# An antibody Fv against a Ner winged helix-turn-helix domain

The starting design was an antibody Fv facing the Ner winged helix-turn-helix DNA-binding domain-containing protein from Alphaproteobacteria. All structures and binding effects described here were computed, not measured.

Target sequence: MVLDLDRHGMIVTRLAAKGITLSQIAREIDRTRGLITSVSQGHYRSRRVEEAIAAHLDCCPPDIWPDRYDDEENT

Starting design: VH: QVHLEESGGGLVKPGGSLRLSCVASGFTFSDYEMSWIRQAPGKGLEWLSYISARGKVTSNADSMKGRFTISRDNARSSLYLQVHSLRVEDTAVYYCARGEGEEGPIDEPFDHWGQGTLVTVSS VL: QSALTQPPSASGTPGQRVTISCSGSSSFIRRRPIHWYQQLPGTAPKLLIYSNNKRPSGVPDRFSGSRSGTSASLAISGLRSEDEADYYCAADKDIFGAVVFGTGTKVTVL

Numbering is sequential along each chain. Binder residues are marked heavy or light, and all others are the target's.

The heavy chain's CDR-H2 gathered around D30. Heavy E33 formed salt bridges with R31 and R48, while heavy E100 paired with R31 and hydrogen-bonded along S46 to R48. Light D92 paired with R47, and light I95 and light F96 rested on the helices carrying E28, E51 and A52.

## The D30 loop and neighbouring helices

Bottom line on heavy R54W + heavy K56R: predicted binding essentially unaffected. The tryptophan gave up a salt bridge with D30 and lay against D30 and T32, while the new arginine took over the pairing, which may have balanced the loss.

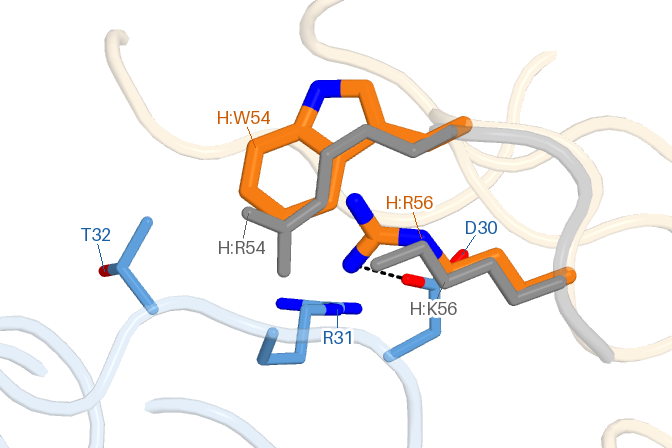
Heavy R54W + heavy K56R beside D30, R31 and T32, with old side chains gray, new ones orange and target residues blue. Dashes in these pictures mark polar contacts in a single prediction; the text counts only contacts that most of the models share.

Engineered into the running best, heavy G101V + light I95V greatly loosened predicted binding. The glycine's backbone had hydrogen-bonded to R31, and the isoleucine had covered E51 and A52. No reliable complex emerged, so crowding in CDR-H3 could not be distinguished from lost helix packing.

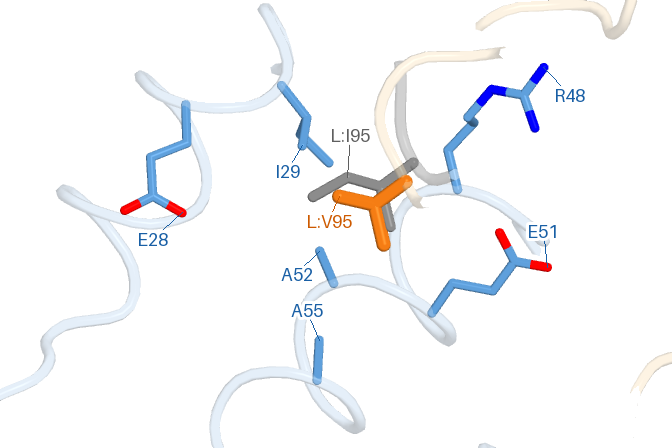
Light I95V near E28, I29, R48, E51, A52 and A55.

Variant heavy R54Y + light D92F + light G97L had far lower predicted affinity than the running best. It removed the charges that paired with D30 and R47 and added bulk near R48. Its placement was too uncertain to assign blame.

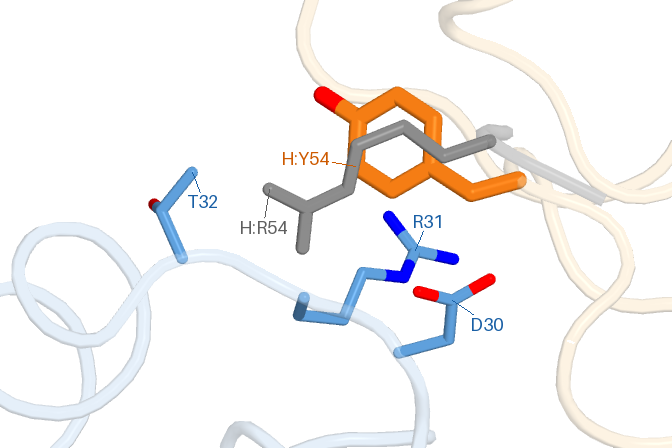
Heavy R54Y beside D30, R31 and T32.

Bottom line on heavy S52N + heavy I106F + light D94L: poorer predicted binding. The asparagine kept a hydrogen bond to D30, the phenylalanine found no stable partner, and the leucine reached P61, P62 and Y69. The binder shifted, however, and heavy E100 lost its bonds to R31 and S46, perhaps outweighing the new packing.

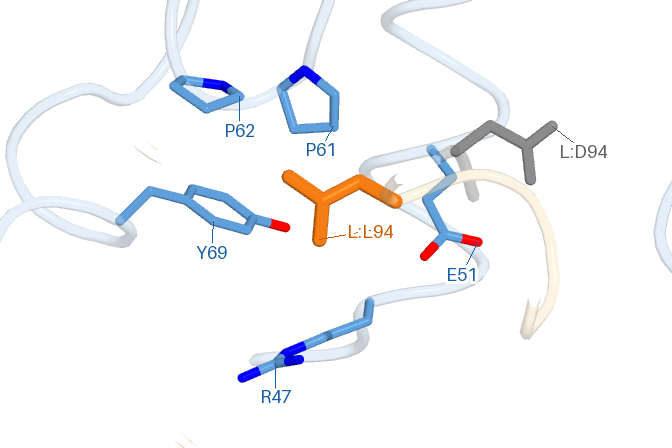
Light D94L near R47, E51, P61, P62 and Y69, with the old binder overlaid on the new pose.

## The R45 loop and the C60 edge

Engineered into the running best, heavy E103T + heavy D107L tightened predicted binding, and both edits were carried forward. The threonine grazed Y44, where the glutamate had made no lasting contact. The leucine still lay against R45, though the backbone hydrogen bond to R47 disappeared. Shedding charges that formed no salt bridges may have made the loop easier to bury.

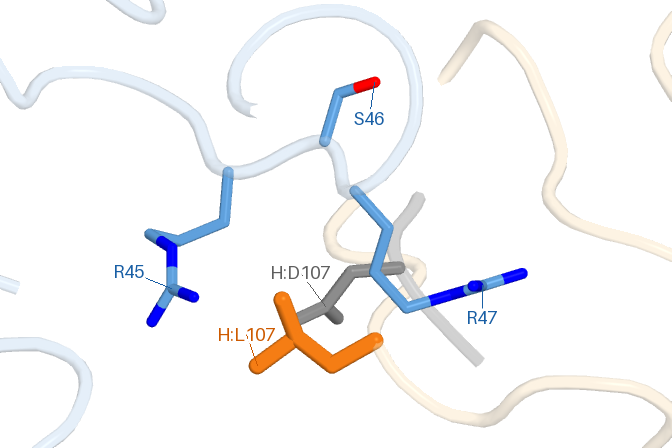
Heavy D107L beside R45, S46 and R47.

Variant light R31K raised predicted affinity and became the running best. The lysine kept the contact with C60, added P62 and formed a salt bridge with D63. Neighbouring light R30 also engaged D58, C59 and C60, suggesting that the smaller cation let CDR-L1 settle against this edge.

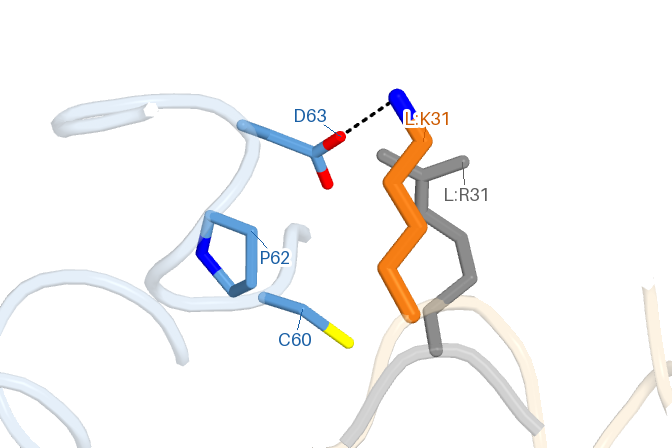
Light R31K beside C60, P62 and D63.

Bottom line on heavy Y50K + light R32W + light F96M: much poorer predicted binding. The original residues had skimmed R48, skimmed C60 and rested on E28, respectively. A lysine near R48 could have been repelled, but no dependable pose was available to support that explanation.

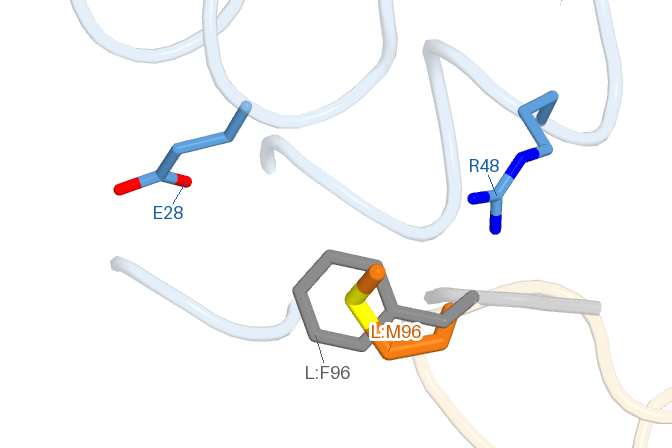
Light F96M near E28 and R48.

## The rim of the interface

Engineered alone into the running best, heavy R54G sharply loosened predicted binding. The arginine had only brushed D30 by this stage, and the glycine made a backbone hydrogen bond to it, while light I95 lost I29. These contacts did not explain so large a drop, though glycine may have made CDR-H2 too flexible.

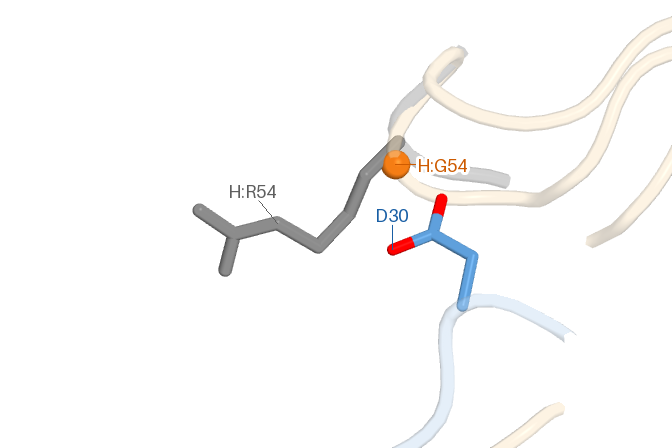
Heavy R54G beside D30.

Variant light R30P had lower predicted affinity than the running best. The arginine's hydrogen bond to the D58 backbone and its packing on C59 and C60 vanished, and light K31 left P62. Proline lacks arginine's reach and hydrogen-bond donors, and a new salt bridge from light R32 to E51 apparently did not compensate.

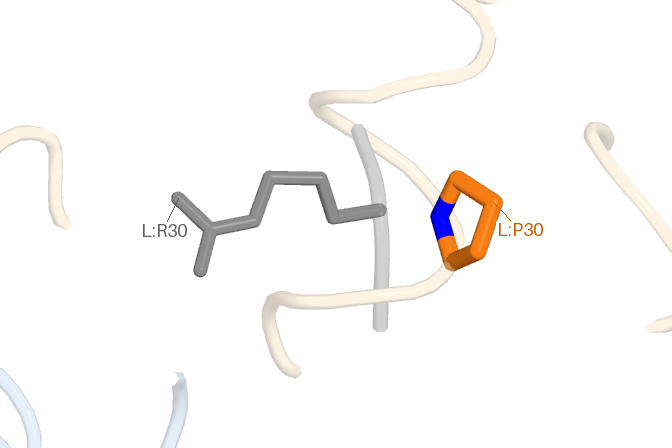
Light R30P, with the old binder overlaid on the new pose and no target residue close enough to draw.

Bottom line on heavy G104W + light G97S: far poorer predicted binding. The tryptophan made no lasting contact where glycine had brushed Y44, and the serine remained at the fringe of R48. Contacts elsewhere were both gained and lost, leaving the drop unexplained, although either loop may have depended on its glycine to turn.

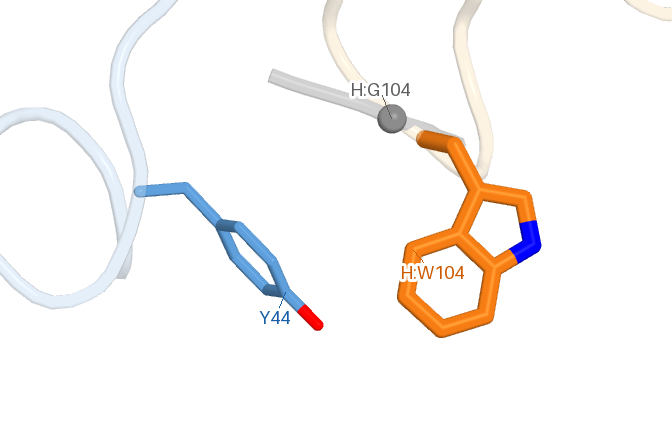
Heavy G104W near Y44.

## CDR-H3 and the arginine cluster

Engineered into the running best, heavy P105D + light K31R roughly preserved predicted binding and was not kept. Unlike proline, the aspartate had a backbone NH, and it hydrogen-bonded to the R45 backbone while lying against Y44. The restored arginine paired with D63 and E73 but lost P62, and light R30 left D58 and C59. A heavy-chain gain may have been cancelled by undoing the earlier lysine edit.

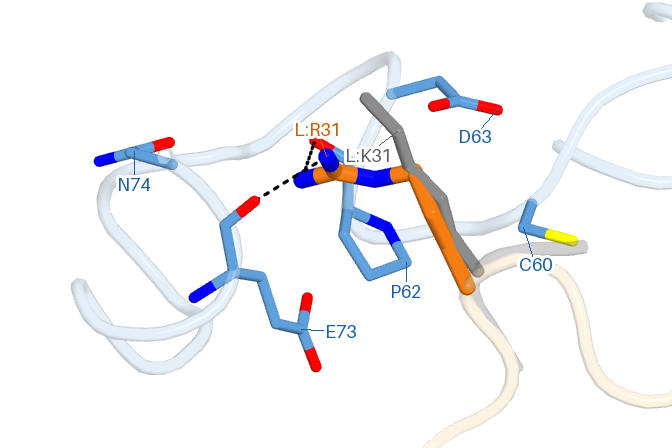
Light K31R among C60, P62, D63, E73 and N74.

Variant heavy P109T had much lower predicted affinity than the running best. Threonine still touched R47, and light H35 gained a hydrogen bond there, but light R30 lost its hold on D58 to C60. The proline's rigidity may have helped position the loops of both chains.

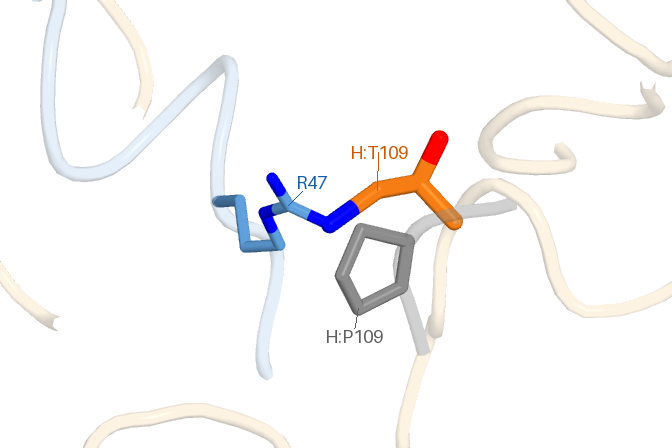
Heavy P109T beside R47, with the old binder overlaid on the new pose.

Bottom line on heavy E33D + heavy P105D: improved predicted binding, and both edits were carried forward. The shorter acid at heavy 33 kept its salt bridge with R31 but lost R48, which heavy E100 now touched. Heavy D105 again engaged Y44 and the R45 backbone, a plausible source of the gain, although it was never tested alone.

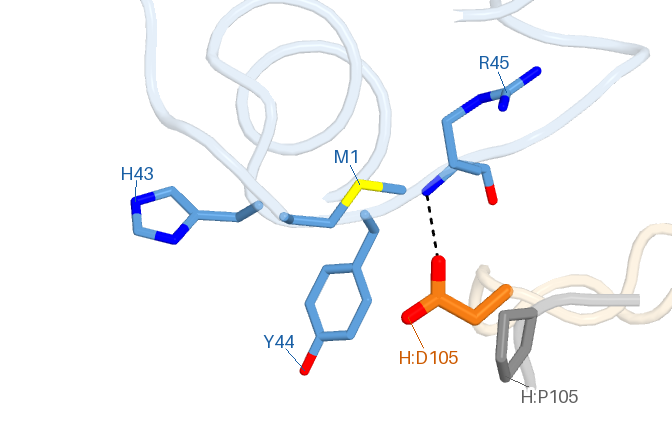
Heavy P105D near M1, H43, Y44 and R45.

Engineered into the running best, heavy P109A + light D92P loosened predicted binding. Both original residues had held R47, one by packing and one by a salt bridge, and neither replacement kept steady contact. The binder shifted and heavy E100 also let go of R47, suggesting that this arginine helped fix the pose.

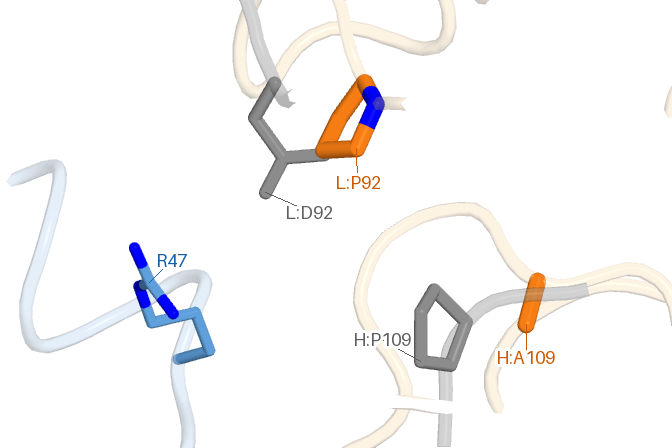
Light D92P + heavy P109A around R47.

Variant heavy D33T + heavy G55D had far lower predicted affinity than the running best, with no trustworthy pose. Threonine could not replace the salt bridge with R31, and the new aspartate put a like charge where glycine had grazed D30. Either could have been costly.

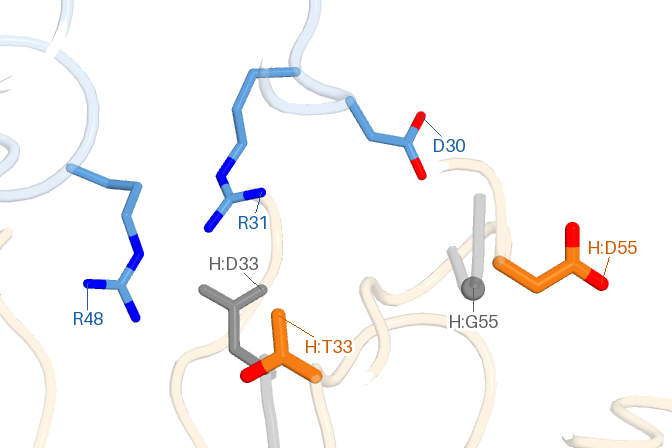
Heavy D33T + heavy G55D near D30, R31 and R48.

Bottom line on heavy D33Y + heavy G55P: much poorer predicted binding, again with no reliable placement. The acid facing R31 was removed here too, but proline may also have distorted the turn beside D30, so neither position's role was isolated.

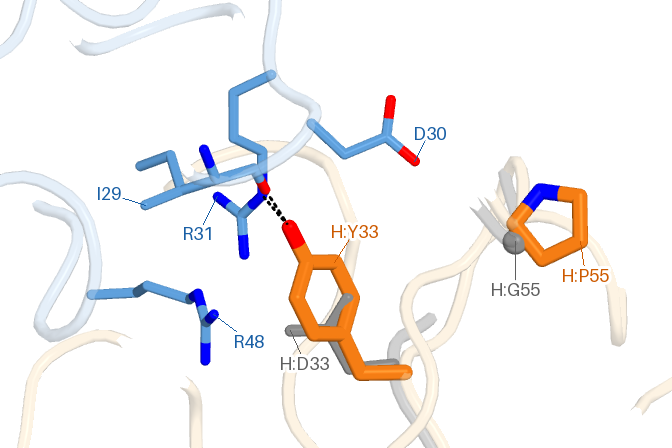
Heavy D33Y + heavy G55P near I29, D30, R31 and R48.

## The Y44 and Y69 patches

Engineered into the running best, heavy T103K + heavy D105M + light P33L tightened predicted binding, and all three were kept. The lysine, like the threonine, only skimmed L35 and Y44. The methionine retained the backbone pairing with R45 and spread across M1, Y44 and R45. The leucine extended the proline's contact with Y69 to R47, E51, P61 and P62. This broader nonpolar packing probably outweighed light K31's departure from C60, P62 and D63.

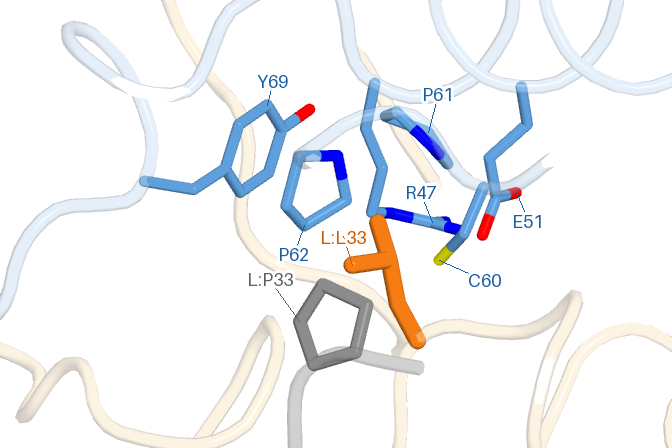
Light P33L among R47, E51, C60, P61, P62 and Y69.

## What the target wants

That variant was the overall best, with a confidently modelled interface and far stronger predicted binding than the start. It carried heavy E33D + heavy E103K + heavy P105M + heavy D107L + light R31K + light P33L.

Final design: VH: QVHLEESGGGLVKPGGSLRLSCVASGFTFSDYDMSWIRQAPGKGLEWLSYISARGKVTSNADSMKGRFTISRDNARSSLYLQVHSLRVEDTAVYYCARGEGEKGMILEPFDHWGQGTLVTVSS VL: QSALTQPPSASGTPGQRVTISCSGSSSFIRKRLIHWYQQLPGTAPKLLIYSNNKRPSGVPDRFSGSRSGTSASLAISGLRSEDEADYYCAADKDIFGAVVFGTGTKVTVL

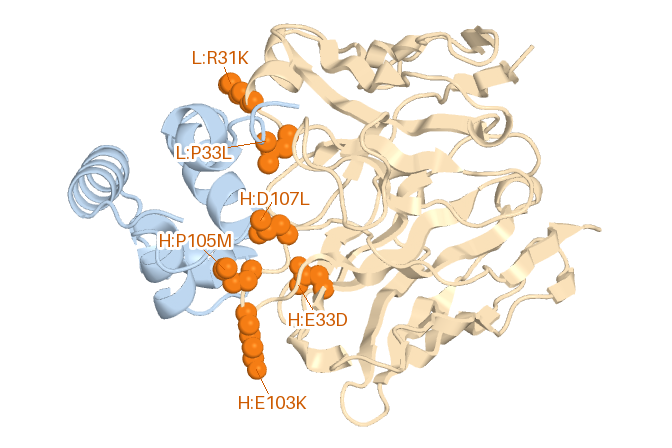
The whole final complex, with the target pale blue, the binder pale orange and side chains that differ from the start as orange spheres.

The predictions favor acids against the target's central arginines: heavy D33 for R31 and R48, heavy E100 for R31 and the S46 to R48 stretch, and light D92 for R47. Around D30 they favor hydrogen bonds from heavy S52 and the CDR-H2 backbone, with a nearby cation at heavy 54 or 56. Lysine at light 31 suited the edge bearing D58 and D63.

Beside these charges, the predictions favor nonpolar side chains: heavy M105 and heavy L107 along Y44 to S46, light L33 against P61, P62 and Y69, and light I95 and light F96 on the helices. Heavy 105 also appeared to benefit from a backbone free to pair with R45.

They argue against glycine at heavy 54, proline at light 30 and replacing heavy P109. Removing the central acids or enlarging the loop glycines also went with weaker predicted binding, though those edits were only ever tried in combination.